The target is an Mtc1 family protein from Actinomycetes, possibly a single domain of it: MAWTWRFEKADGSETEPAVAPEEFPTQGDAESWIGEVWKELLEGGTDQVTLLDDGSKVYGPMSLHAQDGYEGENV

The starting binder is an antibody Fv: VH: QVQLVQSGAEVKKPGSSVKVSCKASGYSLSTSFMEWVRQAPGQGLEWMGIIMAPLEFTDYNQRFKGRVTITADESTSTAYMELSSLRSEDTAVYYCARRTYDHGSFIDLWGQGTLVTVSS VL: DIVMTQTPLSLSVTPGQPASISCRSSQSLLSGSGTNMLHWYLQKPGQSPQLLIYEASNRASGVPDRFSGSGSGTDFTLKISRVEAEDVGVYYCMQTRILPHTFGQGTKLEIK

Here is the predicted structure of the unmutated complex.
């Protein structure tokens, strides 16, 4: 039983991640991992992720497109 | 060395907004969640919301949704909480707090707090 | 939302005597990995809260061993084996099992 990420398209349907999914012993480990790999996931077709604890939703969906926001990139 | 330093106390009128800053030093803001918690005078702690800085993922306590906006600027290592349409009930000390990622999922570091006083 | 209930809300303790604070949650705080997502904080007068106990029973760095935490699921206890003057303040339990995170009402500890 572990902390895992569900990888999703923008419409919430599940997708295959470009980075091998892992199981984490703690919530902090899962959160650190997503911070390290989210760009690779986005490039590989994942639009959003949901954090699960033993299959139960903790939070999400969390959009990976947040860094593509308007404020710093208006050109 | 590792600390969160918040902006100074503010006195505000009802109906206005306040934006509290929280500067992280000694660690990277992009590697953890930042939580915001407030405490009215003589009262307990109330969770307001959370941001994961690089993705700007946010979630808010529903009692504040619509009035609270949490943002982060990674280039200055600073998170912000803005509370709009202020009421006298919003008089409180506002804390930013770091959620650890290496020992589980709990707050391990608090800012010094920012007193916001809302008075007519 | 998970409701956190602390008892008592106030304690008055003679220095050197034990103290015990209860925290009960409306839902289990036990994670799928078997970790209790329940933490204890102390707010000393005029200060920010500080971490005492994480994940029900682990003392944070620098916390004296007179502080201990126990419990699982929905019932948790913080114990101080011998209260000292520096222990004065308000104690909060906090759950991080699901968003929104929630706190107990606080327990004020005073010295007689």
């Amino acid at each position: 039983m572990a902390w895992t990420w569900r990888f999703e398209k923008a419409d919430g349907s599940e997708t295959e991640p470009a980075v091998a999914p892992e199981e984490f012993p703690t919530q902090g480990d899962a959160e650190s991992w997503i911070g390290e790999v989210w760009k690779e996931l986005l490039e590989g077709g994942t639009d959003q992720v949901t954090l699960l604890d033993d299959g139960s939703k903790v939070y999400g969906p969390m959009s990976l497109h947040a860094q593509d926001g308007y404020e710093g990139e208006n050109v | 060395q590792v600390q969160l330093v918040q902006s100074g106390a503010e006195v505000k009128k009802p109906g206005s907004s306040v934006k509290v800053s929280c500067k992280a030093s000694g660690y990277s803001l992009s590697t953890s969640f930042m939580e915001w918690v407030r405490q009215a005078p003589g009262q307990g702690l109330e969770w307001m919301g959370i941001i994961m800085a690089p993705l700007e993922f946010t979630d808010y306590n529903q009692r504040f949704k619509g009035r609270v906006t949490i943002t982060a600027d990674e280039s200055t290592s600073t998170a912000y909480m803005e509370l709009s349409s202020l009421r006298s009930e919003d008089t409180a000390v506002y804390y930013c707090a770091r959620r650890t990622y290496d020992h589980g999922s709990f707050i391990d570091l608090w800012g010094q707090g920012t007193l916001v006083t809302v008075s007519s | 939302d998970i409701v956190m209930t602390q008892t008592p809300l106030s304690l008055s303790v003679t220095p050197g005597q034990p103290a015990s604070i209860s925290c009960r949650s409306s839902q289990s705080l036990l994670s799928g990995s078997g970790t209790n997502m329940l933490h204890w904080y102390l707010q000393k007068p005029g200060q920010s809260p500080q971490l005492l106990i994480y994940e029900a029973s682990n003392r944070a760095s620098g916390v004296p061993d007179r502080f201990s935490g126990s419990g699982s699921g929905t019932d948790f206890t913080l114990k101080i084996s011998r209260v000292e003057a520096e222990d004065v303040g308000v104690y909060y339990c906090m759950q991080t099992r699901i968003l929104p995170h929630t706190f107990g009402q606080g327990t004020k500890l005073e010295i007689k």

Binder residues carry H: or L: for the heavy or light chain, target residues have no prefix, and numbering is sequential along each chain. All structures and effects come from comparing computed models, not from measurement.

In the starting design, H:M52, H:L55 and H:F57 of CDR-H2 cover a hydrophobic patch formed by I34, W38, Y59, M62 and L64. CDR-H3 meets a target helix, where H:R99 pairs with E31, while the light chain touches W3, D53 and Y59. This design is the first baseline, and a candidate replaces the baseline only by outranking it.

What does H:L55->I do, where the CDR-H2 leucine rests against W38, M62 and L64?

Predicted binding is essentially unchanged. Isoleucine keeps those neighbors and adds I34, suggesting that either aliphatic shape suits the patch.

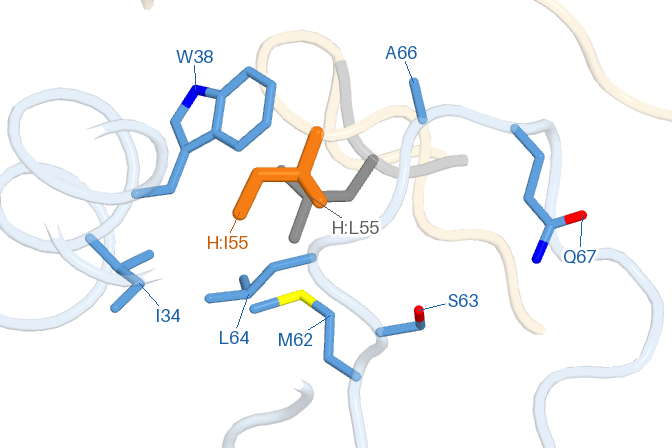
H:L55->I near I34, W38, M62 and L64, with the old side chain gray, the new one orange and target residues blue. Here and below, any dashes link polar atoms that lie close in one sampled model; the text follows the consensus of the predictions, so the two can differ.

How does H:R99->N fare, given that this CDR-H3 arginine forms a salt bridge with E31?

The swap is predicted to diminish binding. No reliable pose emerges, but short, neutral asparagine presumably cannot replace the charge pairing.

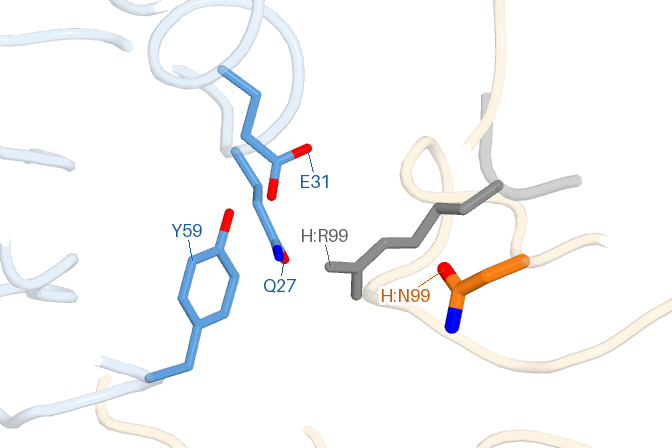
H:R99->N beside Q27, E31 and Y59.

What about L:S31->L, at a CDR-L1 serine lying against W3?

Reduced affinity is expected. The binder's placement becomes uncertain; leucine may be too bulky for the space beside the tryptophan.

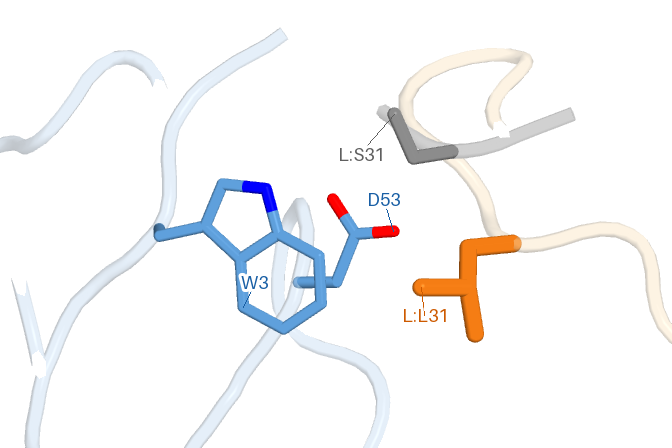
L:S31->L with W3 and D53.

H:S105 in CDR-H3 touches Q27, so what follows from H:S105->N?

Expected affinity stays about level. Asparagine hydrogen-bonds to Q27, but H:F33 loses Y59 and H:M52 loses I34, which may cancel any benefit.

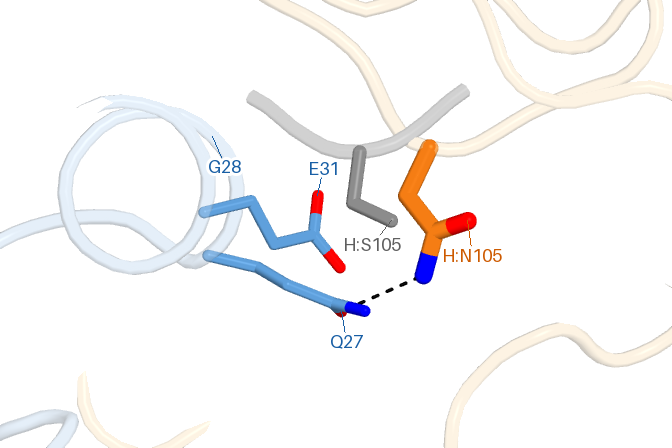
H:S105->N near Q27, G28 and E31.

What happens with H:P54->L, where the CDR-H2 proline only grazes W38?

This candidate is predicted to boost binding greatly and becomes the baseline. Leucine settles on G35, and H:Y101 gains contact with E31, although H:M52 leaves I34. Glycine has no side chain, so leucine probably fills an open spot on the helix.

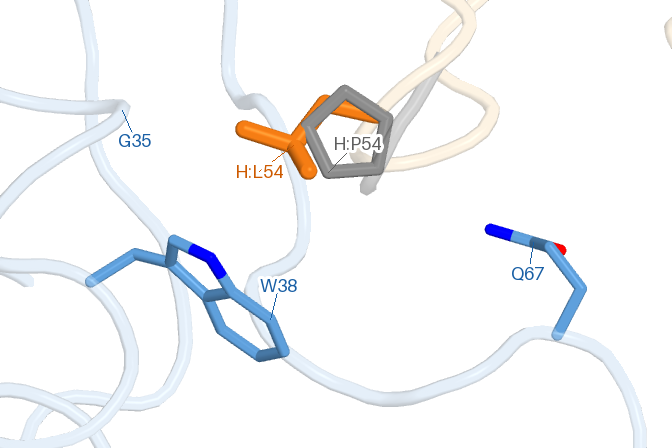
H:P54->L beside G35, W38 and Q67.

How does H:Y101->E play out, with the CDR-H3 tyrosine lying on E31 and S32?

It is expected to reduce affinity. Glutamate finds no lasting contact, and H:L54 loses G35, though H:H103 picks up T26 and G28. Losing the ring's packing is a likely cause, perhaps compounded by repulsion from E31.

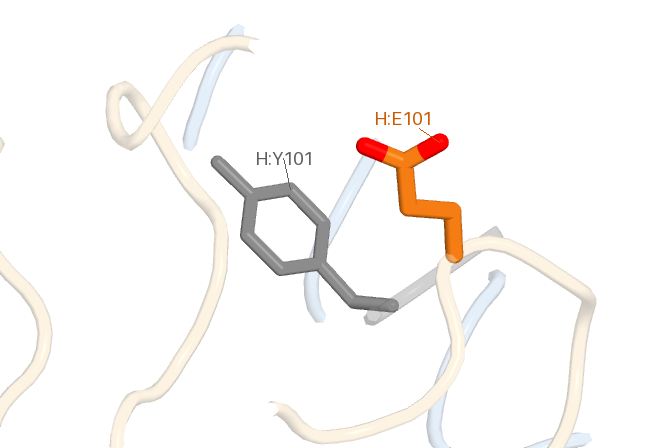
H:Y101->E, with the old binder overlaid on the new pose and no target residue close enough to draw.

What comes of H:F57->M, where the CDR-H2 phenylalanine leans on Y59 and M62?

Predicted binding is sharply diminished, and the complex has no dependable pose. A flexible methionine may replace the flat ring poorly in these surroundings.

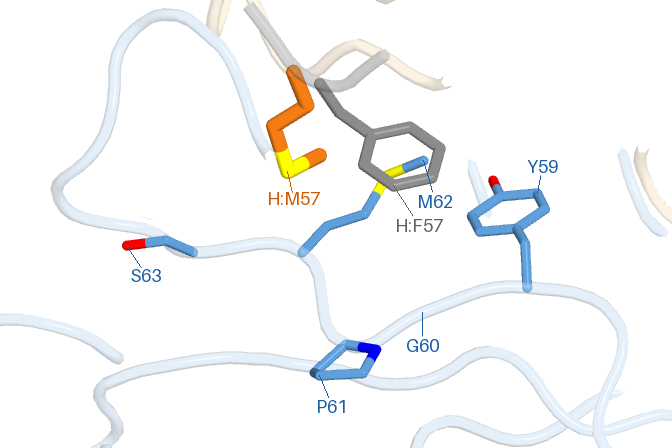
H:F57->M along the stretch from Y59 to S63.

And if H:L55->I and H:F57->M come together, replacing the leucine on W38 and M62 and the phenylalanine on Y59 and M62?

The pair is expected to enhance affinity, and both swaps join H:L54 in the baseline. The pose shifts: H:I55 contacts I34, W38 and L64, while H:M57 and H:D59 meet M62. H:M52 trades M62 for I34 and L:R97 presses against D53, while H:F33 releases Y59 and H:E56 releases Q67. Neither swap helped alone, although H:L55->I was tried on the earlier baseline, so the gain probably reflects the loop repacking as a unit.

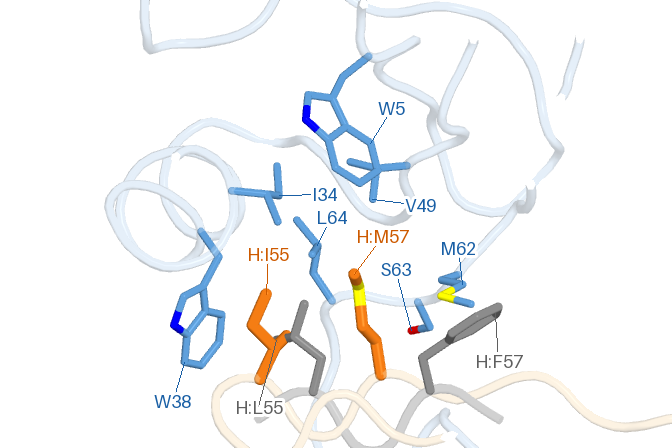
H:L55->I and H:F57->M among I34, W38, M62 and L64.

What is the effect of L:I98->Y, at a CDR-L3 isoleucine that just brushes K57 and V58?

A steep reduction in affinity is expected. With no trustworthy pose the cause is unclear, though tyrosine may crowd this target strand.

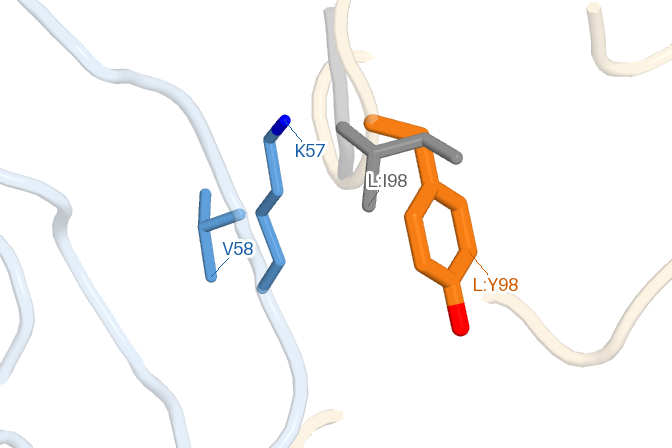
L:I98->Y overlaid on the earlier pose, beside K57 and V58.

Where does H:Y101->V lead, replacing the ring that covers E31 and S32?

Valine is predicted to diminish binding strongly. It makes no stable contact, the pose moves, H:I55 loses L64, and L:S33 loses its hydrogen bond to W3. Taken with the glutamate result, this suggests the position needs tyrosine's reach and broad face.

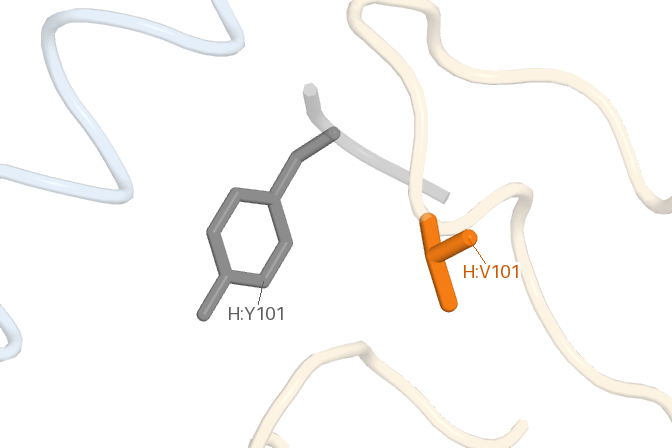
H:Y101->V, with the old binder overlaid on the new pose and no target residue within drawing range.

What if H:M57->G accompanies L:S33->I, when the methionine touches M62 and the CDR-L1 serine hydrogen-bonds to W3 and the P25 backbone?

Expected affinity is greatly reduced, and the binder cannot be placed with confidence. Glycine removes a packing side chain and isoleucine removes a hydroxyl, so either or both could be responsible.

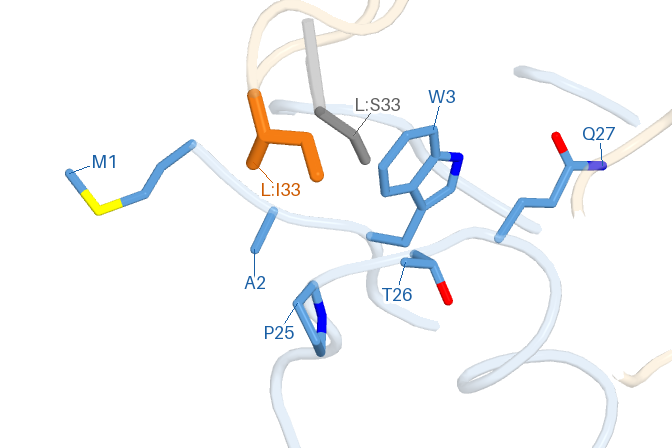
L:S33->I near W3, P25 and Q27.

How does lysine compare with the arginine bridging to E31, in H:R99->K?

The swap is predicted to diminish binding severely. The salt bridge survives, while L:S33 goes from hydrogen-bonding W3 to simply touching it. These contacts hardly explain so large a loss; the geometry of arginine's flat guanidinium group may matter.

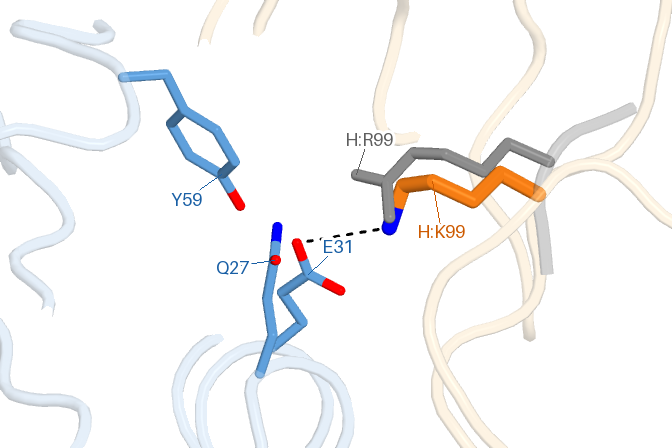
H:R99->K with Q27, E31 and Y59.

And H:R99->Y, at that same partner of E31?

Much reduced affinity is expected. Tyrosine hydrogen-bonds to Q27, but the salt bridge disappears, as do H:I55's contacts with I34 and L64 and the L:S33 hydrogen bond to W3. A neutral ring seems unable to anchor the helix as arginine does.

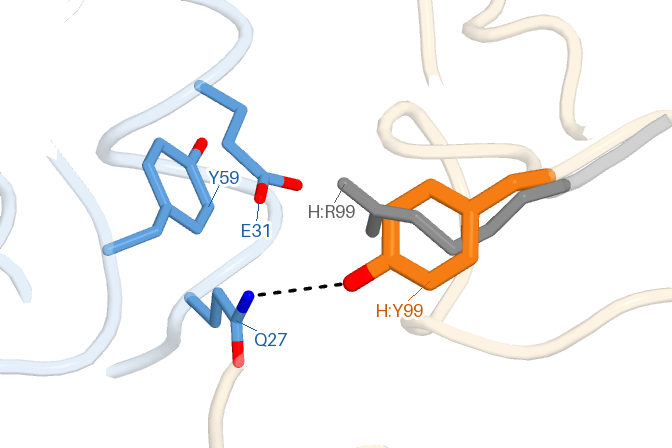
H:R99->Y next to Q27, E31 and Y59.

What does H:L54->P do, returning the leucine on G35 to proline?

Predicted binding falls markedly. Proline only skims W38 and leaves G35 uncovered, although H:M57 gains L64. This supports the idea that covering G35 matters in the shifted pose too.

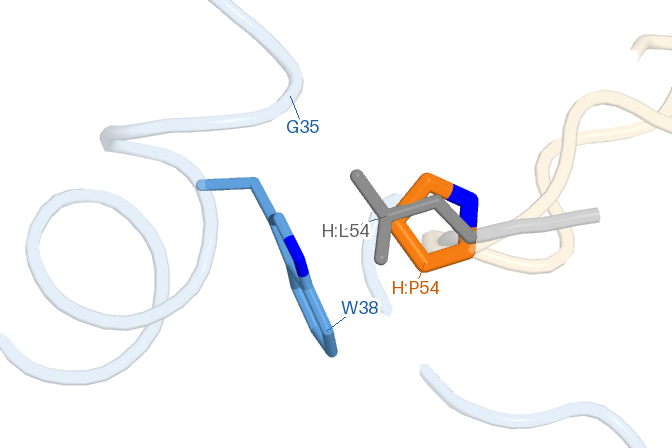
H:L54->P beside G35 and W38.

How does L:G32->S fare, where the CDR-L1 glycine hydrogen-bonds to D53 through its backbone?

Serine is predicted to boost binding, and the swap is kept. The backbone bond remains, the side chain adds its own hydrogen bond to D53, and the residue now touches M1. A small hydroxyl likely suits the carboxylate without crowding it.

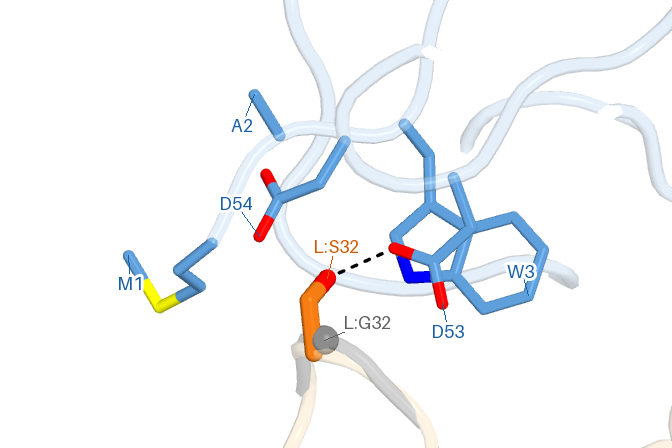
L:G32->S near M1, W3 and D53.

The best design overall carries H:P54->L, H:L55->I, H:F57->M and L:G32->S. Its interface is modelled with confidence, and it is predicted to bind far better than the start: VH: QVQLVQSGAEVKKPGSSVKVSCKASGYSLSTSFMEWVRQAPGQGLEWMGIIMALIEMTDYNQRFKGRVTITADESTSTAYMELSSLRSEDTAVYYCARRTYDHGSFIDLWGQGTLVTVSS VL: DIVMTQTPLSLSVTPGQPASISCRSSQSLLSSSGTNMLHWYLQKPGQSPQLLIYEASNRASGVPDRFSGSGSGTDFTLKISRVEAEDVGVYYCMQTRILPHTFGQGTKLEIK

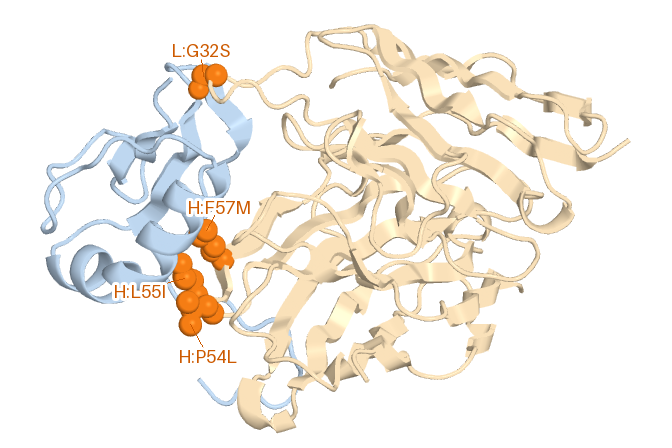
The final complex, with the target pale blue, the binder pale orange and side chains that differ from the start as orange spheres.

Against this target, the predictions favor a hydrophobic CDR-H2, with leucine at H:54 over G35, and isoleucine at H:55 paired with methionine at H:57 across I34, W38 and M62. On the helix, they favor arginine at H:99 for E31 and tyrosine at H:101 over E31 and S32. In the light chain, they prefer small, polar serines at L:31 and L:32 near W3 and D53, while the best model also retains the L:S33 hydrogen bonds and a salt bridge from L:R97 to D53. They disfavor proline at H:54, extra bulk at L:31 or L:98, glutamate or valine at H:101, methionine at H:57 without the accompanying isoleucine, and every replacement tried for H:R99, even lysine.